# A minibinder on a nucleoside 2-deoxyribosyltransferase-like protein

The binder covers a leucine-rich helix at the target's amino terminus and parts of two other, more polar helices. The target is a nucleoside 2-deoxyribosyltransferase-like protein from Pseudomonadota, and the binder is a three-helix design of 76 residues. All structures and binding outcomes here are computed, not measured.

Target: MPLRHCLSVALLLLSAWASAAPSVTIASPAPLPADDARPRVFLAGSIDNGRATDWQAEVSAALADMDVIILNPRRADWNPAWQSSTDEPEFVRQVRWELEALEQSDVVLMYFAPGSQSPITLLEFGLHAREGKLLVAAPEGFWRKGNVDITADHYGVPRFATLSSLIQATRMRLNALAAQRGDATDTNTTAGNDPAQVH

Starting binder: MSLKEYAESSAYIIFGGIESDPSLSPEEVLQEMEEAMKEFKEIGENGEGFSEEEKQYFRFLYEALKEIYEKYKRNQ

This is the structural model for those sequences.
């Protein structure tokens, strides 16, 4: 019953508006928190100096109701005159931030936007494909979709046809991690029989 | 975050649930979105039993889902 499901989802989300702790986005180069137990998701994908839609903003909006940390490498203050070189301090700081954020993430949402080349995202894919934390989409229009899809299948990286389905899979994985960590506190309410229901 | 931003987040979640259903063709995805939009608009305009803030949420939700719908439709 898709129609009834959409209204039910909307009502649950509205109910959560009044009481949920919203997600926290940490954008490069802000310090990564050391002792926060919330699930962490890194948003991997091309930022493309003004040609790509800001898909990181779309993902952040779609995850905003979740009690998670979003690690976003896209900087509003990026200066295109910075050299991609070990001699450029801001470039070095950005690259180091990205490496550490990827290492600390629990889930990597990896999106190869159509029309992009995404060379650094391809590097990150190769570095992290074996860790079990990548979820990847290379939709039609990404120039190396076949390489991504075949490599993902080889290493057991789940792959998705669209940004929307990638987001949904990411939500499911983050919810599972939160339940495993016991971050949800509620309710066993009164029932009295038992026990904290940790899953 | 504002109520408007939250409703935009909600619209992405609802679209993702519809669009990721493998049993739906693109035409059926459009039809499900149209039916959801119609219901959200009705609640936002005439929803008895909802507070004014709740009705405003549904009006923002309608507009956000409509924007996603138009973009999806153009890409078909």
């Amino acid at each position: 019953m898709p129609l009834r499901h959409c209204l039910s989802v909307a009502l649950l989300l509205l109910s959560a508006w009044a009481s949920a702790a919203p997600s926290v986005t940490i954008a490069s180069p802000a310090p990564l928190p050391a002792d926060d137990a919330r699930p962490r998701v890194f948003l991997a994908g091309s930022i493309d100096n003004g040609r790509a839609t800001d898909w990181q903003a779309e993902v952040s909006a779609a995850l905003a109701d979740m009690d998670v940390i979003i690690l976003n490498p896209r900087r509003a203050d990026w200066n295109p005159a910075w050299q991609s070189s070990t001699d450029e301090p801001e470039f070095v700081r950005q690259v180091r931030w990205e490496l550490e954020a990827l290492e600390q993430s629990d889930v990597v949402l990896m999106y190869f936007a159509p029309g992009s080349q995404s060379p650094i995202t391809l590097l990150e894919f190769g570095l992290h494909a074996r860790e079990g934390k990548l979820l990847v989409a290379a939709p039609e229009g990404f120039w190396r979709k076949g390489n991504v899809d075949i490599t993902a299948d080889h290493y057991g990286v789940p792959r998705f046809a669209t940004l929307s389905s990638l987001i949904q899979a990411t939500r499911m994985r983050l919810n599972a991690l939160a339940a495993q960590r016991g971050d949800a506190t509620d309710t066993n309410t009164t029932a009295g029989n038992d026990p904290a229901q940790v899953h | 975050m504002s109520l408007k931003e939250y409703a935009e987040s909600s619209a992405y979640i609802i679209f993702g649930g519809i669009e990721s259903d493998p049993s739906l063709s693109p035409e059926e995805v459009l039809q499900e979105m149209e039916e959801a939009m119609k219901e959200f608009k009705e609640i936002g305009e005439n929803g008895e039993g909802f507070s004014e803030e709740e009705k405003q949420y549904f009006r923002f939700l309608y507009e956000a889902l409509k924007e996603i719908y138009e973009k999806y439709k153009r890409n078909q």

Each variant is made from the running best, initially the starting binder, and compared with it.

## The first helix against the target's amino-terminal helix

For the Y6N and K71L variant, predicted binding weakens. In the starting design, binder Tyr6 hydrogen-bonds to the backbone of target Leu13 and rests against Leu13, Trp17 and Asp65, while binder Lys71 has no steady partner. The variant yields no reliable pose. Losing the ring is a plausible cause, but the edits are not separated.

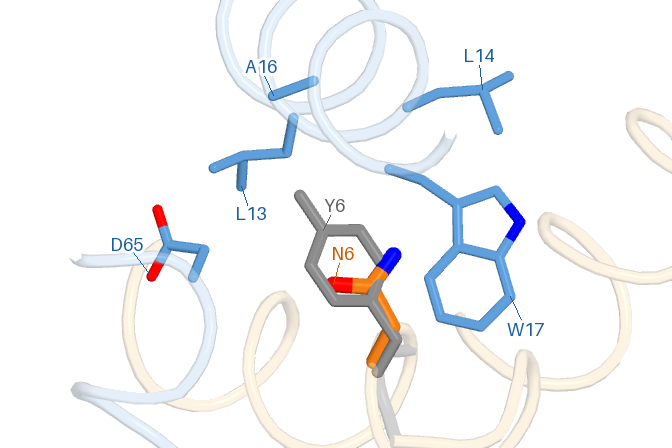
Y6N on the earlier design's pose near target Leu13, Trp17 and Asp65, with the old side chain gray, the new one orange and target residues blue. The close-ups each come from a single predicted structure, whose polar contacts are dashed; some don't hold up in repeat predictions, and the text doesn't count them.

G17E makes predicted binding stronger. Binder Gly17 only grazes target Gln168, whereas glutamate reaches target Met1 and hydrogen-bonds to His5. Giving that histidine a polar partner probably helps, and the edit joins the running best.

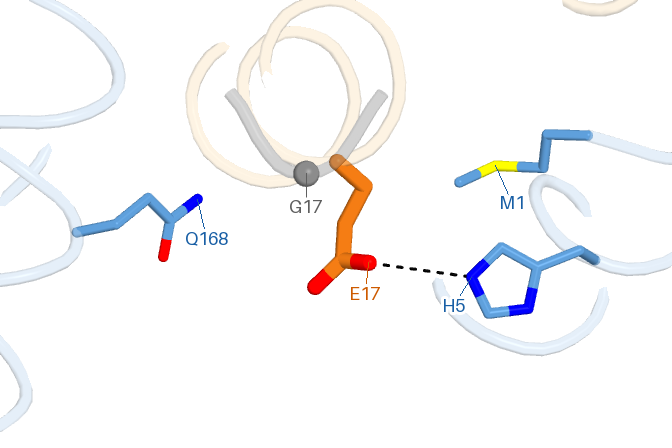
G17E with target Met1, His5 and Gln168.

In this model, S10T with E17L appears to leave the binder worse at binding the target. Binder Thr10 sits more fully against target Leu13 than serine does, and Leu17 touches target Met1 and Val9. Leucine cannot keep the hydrogen bond to His5, which may outweigh the added nonpolar contact, though either edit could be responsible.

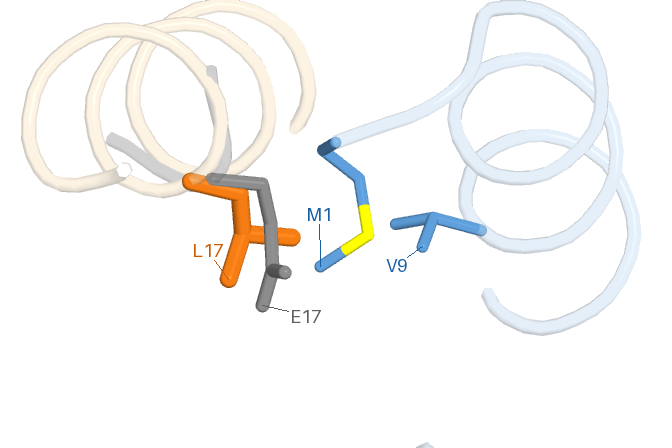
E17L with target Met1 and Val9, the old binder laid onto the new pose.

## The middle of the first helix and the flanking contacts

With F15L and E32I together, predicted binding holds. Binder position 15 skims target Ser164 with either side chain, and Ile32 only brushes target Met1 and Cys6, where Glu32 lies against Met1. New hydrogen bonds to target Trp17 and the Ala62 backbone appear elsewhere without a net gain, and neither edit is kept.

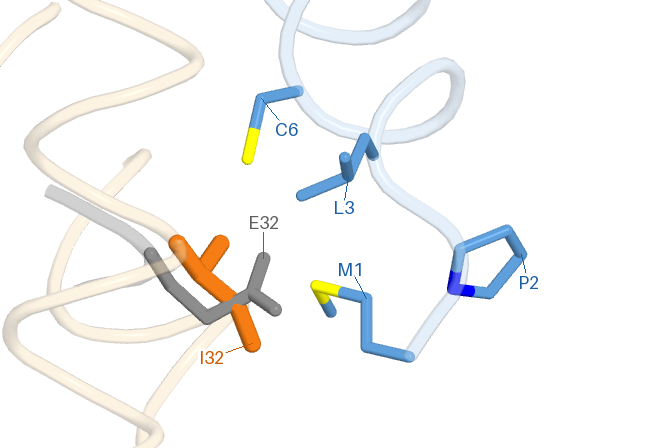
E32I with target Met1, Pro2, Leu3 and Cys6.

For F15L alone, the computed strength of binding shrinks. The faint contact with target Ser164 persists, but neighboring binder Ile14 loses target Ala10. Phenylalanine may support the helix's placement indirectly, and E32I may offset its loss in the preceding variant.

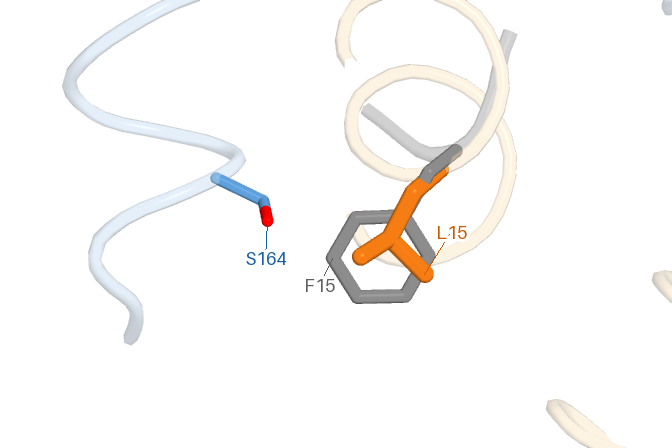
F15L beside target Ser164.

Y12R with I18M makes modelled binding weaker. Binder Tyr12 lies across target Glu58, Ala61 and Ala62, while arginine finds no lasting partner despite the nearby acid. Binder Met18 retains isoleucine's contact with target Cys6. Suspicion falls on the lost ring, although the pairing prevents a firm assignment.

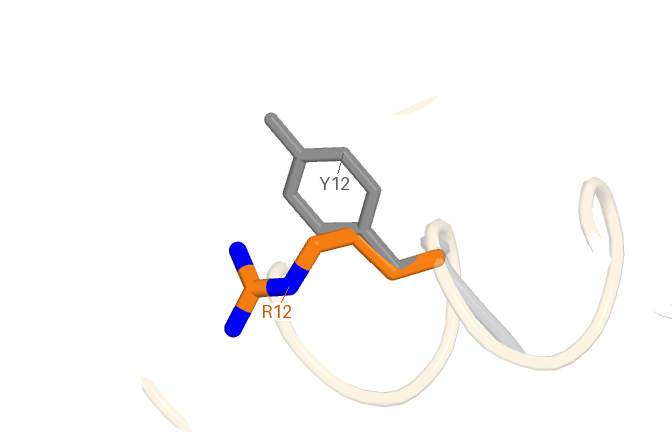
Y12R, the old binder laid onto the new pose, with no target residue close enough to draw.

In this model, F50L appears to leave the binder no better or worse at binding the target. Phe50, in a binder loop, touches target Leu11, and the smaller leucine does not do so steadily. That contact seems dispensable, perhaps because binder Phe58 also covers Leu11. The running best is unchanged.

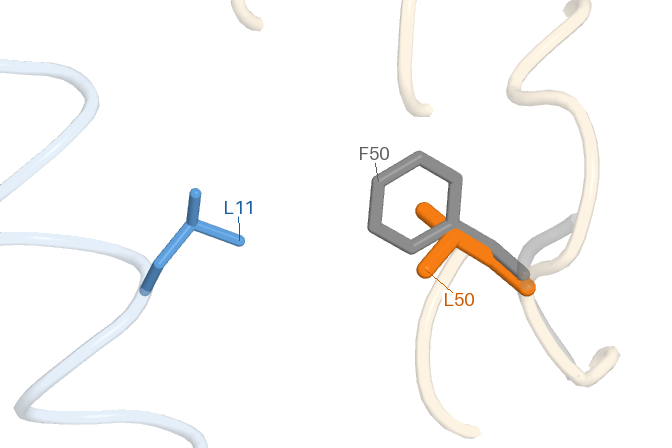
F50L beside target Leu11.

## The patch around target Ser164

With G16A, predicted binding improves. Binder Gly16 scarcely meets target Ser164 and Gln168, but alanine's methyl group settles against Ser164, as does binder Ser20. Alanine probably fills a small gap and also favors a helix more than glycine does. The edit is carried forward.

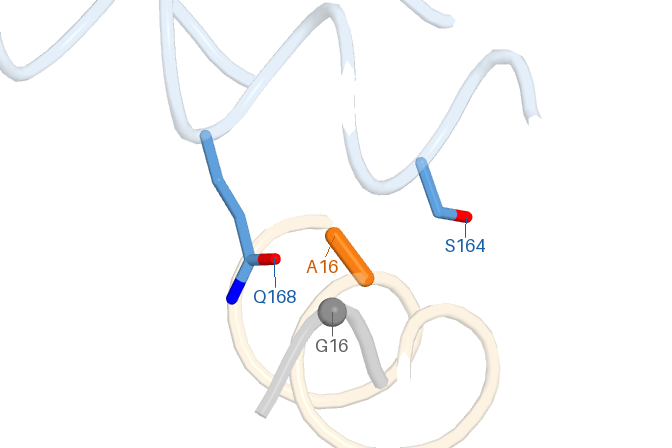
G16A with target Ser164 and Gln168.

For the A16N variant, the expected strength of binding shrinks sharply. Asparagine loses alanine's contact with target Ser164, and distant contacts with target Ala20, Pro22 and Ala64 also disappear. The space seems to suit a methyl group but not a larger polar amide, so alanine stays.

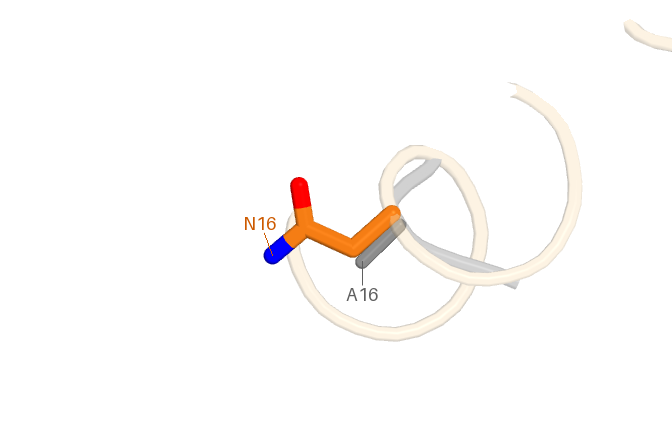
A16N, the old binder laid onto the new pose, with no target residue close enough to draw.

E19D makes predicted binding much stronger. Aspartate keeps glutamate's hydrogen bond and packing with target Ser164 while giving up Thr162. Elsewhere, binder Ile43 meets target Leu7, and binder Lys71 forms a salt bridge with target Glu58. The shorter acid may hold the same bond with less loss of flexibility, and it enters the running best.

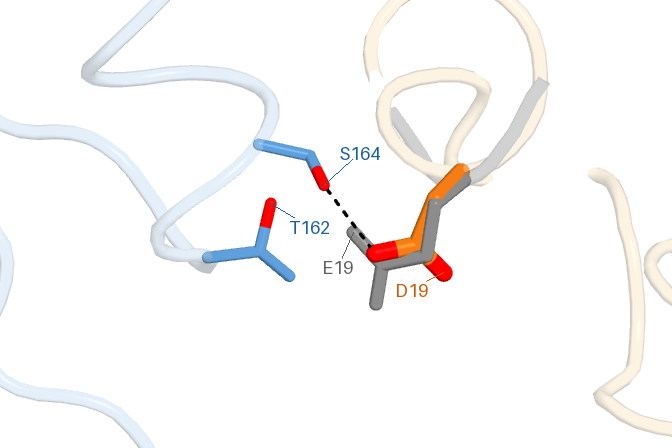
E19D with target Thr162 and Ser164.

## Contacts at target Leu14 and Ser165

In this model, Y57F appears to leave the binder far worse at binding the target. Both rings rest on target Leu14, yet the variant loses distant contacts with target Ala20, Pro22 and Ala64. The hydroxyl of binder Tyr57 seems to matter, though its own contacts do not show why.

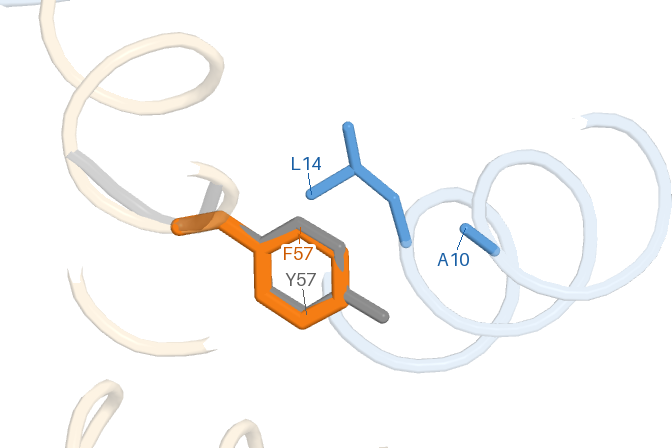
Y57F with target Ala10 and Leu14, the old binder laid onto the new pose.

With E54D, computed binding holds. Either acid at binder position 54 leans on target Leu14, so this contact appears to tolerate a shorter side chain. The edit is not adopted here.

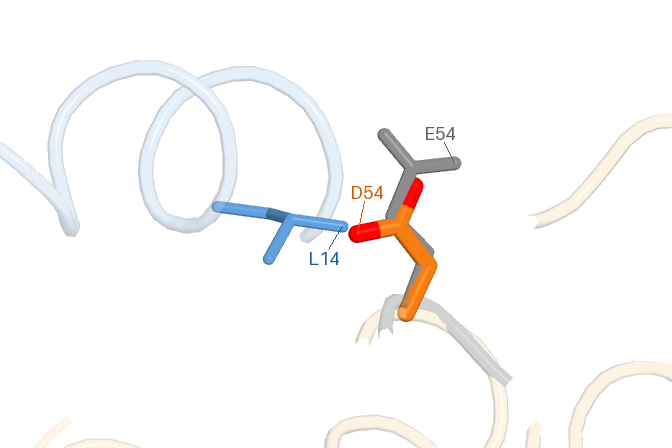
E54D beside target Leu14.

For the S20Y variant, predicted binding falls steeply. Binder Ser20 fits against target Ser164 and Ser165, whereas tyrosine touches Ser165 and Gln168. The contact with target Leu7 from binder Ile43 and the salt bridge to target Glu58 both vanish, suggesting that the bulky ring disturbs how the binder sits.

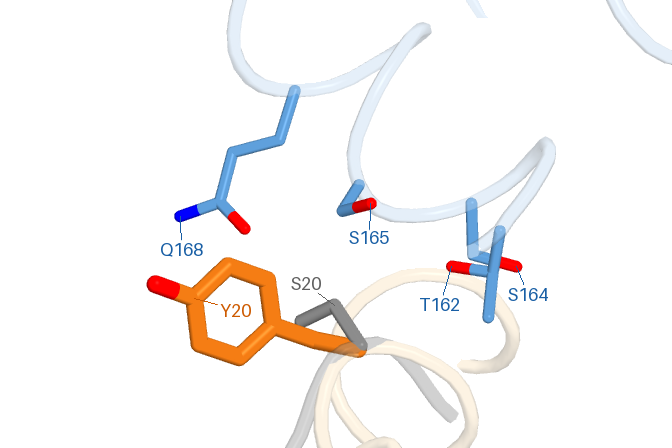
S20Y with target Thr162, Ser164, Ser165 and Gln168.

E8V with E54D makes modelled binding stronger. Binder position 8 has no steady target contact before or after, Asp54 still touches target Leu14, and the salt bridge to target Glu58 is lost. Because E54D alone is neutral, the gain probably comes from E8V or the combination, but the contacts do not explain it. Both edits are kept.

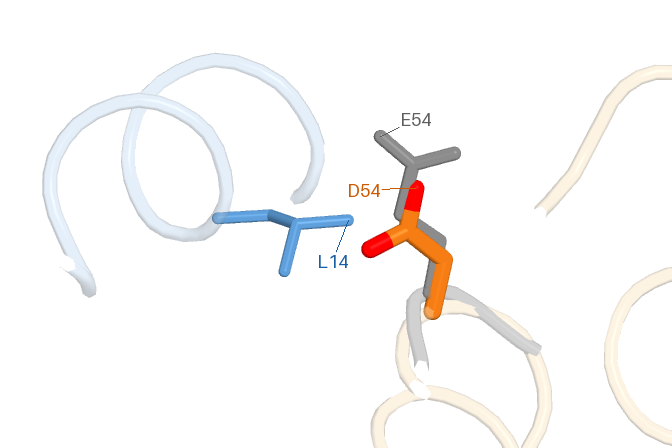
E54D next to target Leu14.

## Along the first helix, from target Leu13 to Ser164

In this model, S9Y appears to leave the binder much worse at binding the target. Binder Ser9 hydrogen-bonds to the backbone of target Ala61, while tyrosine loses that bond and only grazes target Leu13. Its hydroxyl presumably sits too far from the helix to replace that of serine.

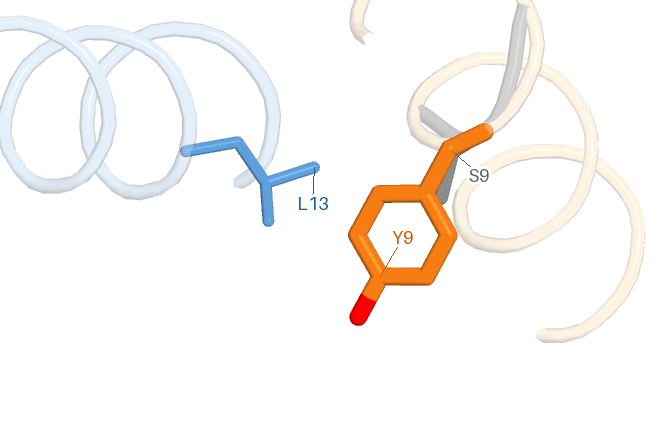
S9Y with target Leu13, the old binder laid onto the new pose.

With Y6I, predicted binding worsens greatly. Binder Tyr6 spans target Leu13, Trp17, Ala20 and Asp65 and hydrogen-bonds to the Leu13 backbone, but isoleucine retains only Trp17. Hydrophobicity alone seems insufficient. The ring's reach and its hydroxyl would also account for the earlier result with asparagine.

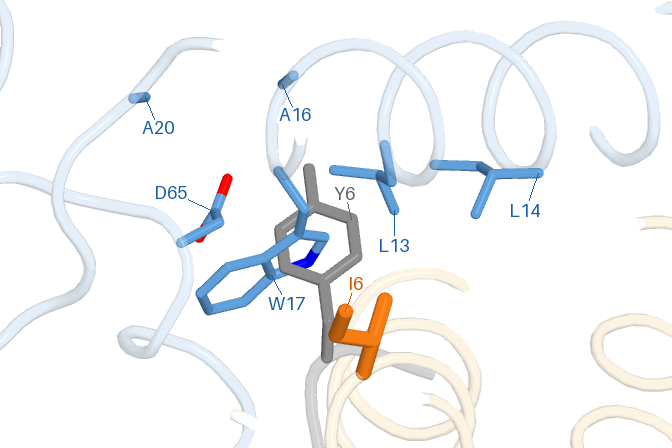
Y6I with target Leu13, Leu14, Ala16, Trp17, Ala20 and Asp65.

For the D19E variant, the computed strength of binding shrinks. Glutamate regains target Thr162 and keeps the hydrogen bond to Ser164, yet the extra contact brings no net benefit. This reversal supports the preference for the shorter acid, and Asp19 stays.

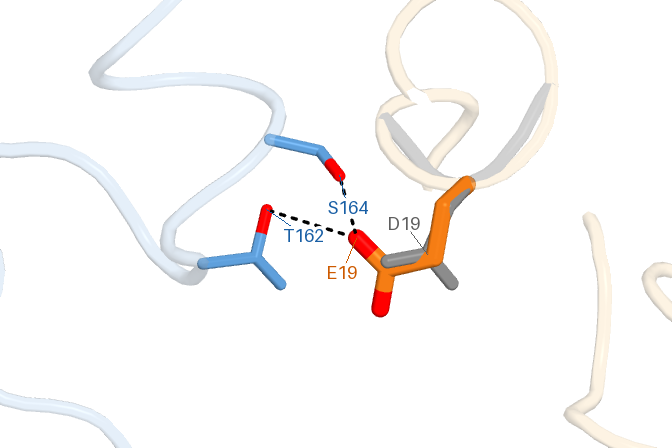
D19E with target Thr162 and Ser164.

## The whole interface

The best design overall carries E8V, G16A, G17E, E19D and E54D. It is predicted to bind far better than the starting binder, and its interface is modelled with confidence.

Final binder: MSLKEYAVSSAYIIFAEIDSDPSLSPEEVLQEMEEAMKEFKEIGENGEGFSEEDKQYFRFLYEALKEIYEKYKRNQ

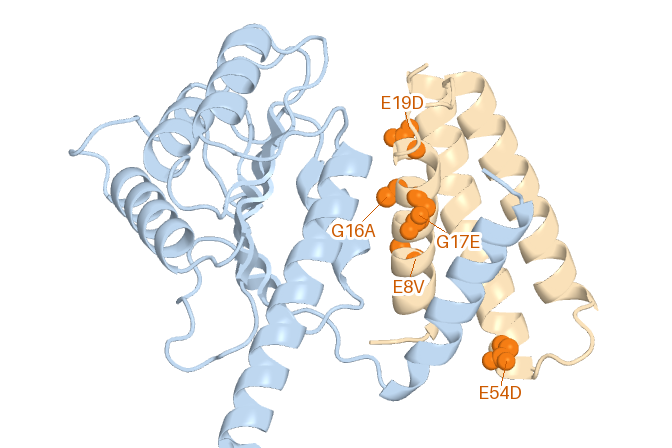
The final complex, with the target pale blue, the binder pale orange and side chains that differ from the start as orange spheres.

The predictions favor a binder that covers the target's amino-terminal helix with nonpolar side chains and adds well-placed hydrogen bonds. Binder Ile14, Phe40 and Phe58, none of them varied, supply much of that cover from target Cys6 to Leu14. Tyrosine is preferred at binder positions 6 and 57, probably at 12 as well, and phenylalanine at 15. Glutamate at binder position 17 provides a partner for target His5.

Close approaches call for compact binder residues: Ser9 at the backbone of target Ala61, and Ala16, Asp19 and Ser20 around target Ser164. Binder positions 50 and 54 tolerate the conservative changes tried, and Val8 is favored alongside Asp54 for reasons that remain unclear. The predictions argue against bulky rings at binder positions 9 and 20, an amide at 16, a longer acid at 19, and giving up the tyrosines at 6 and 57.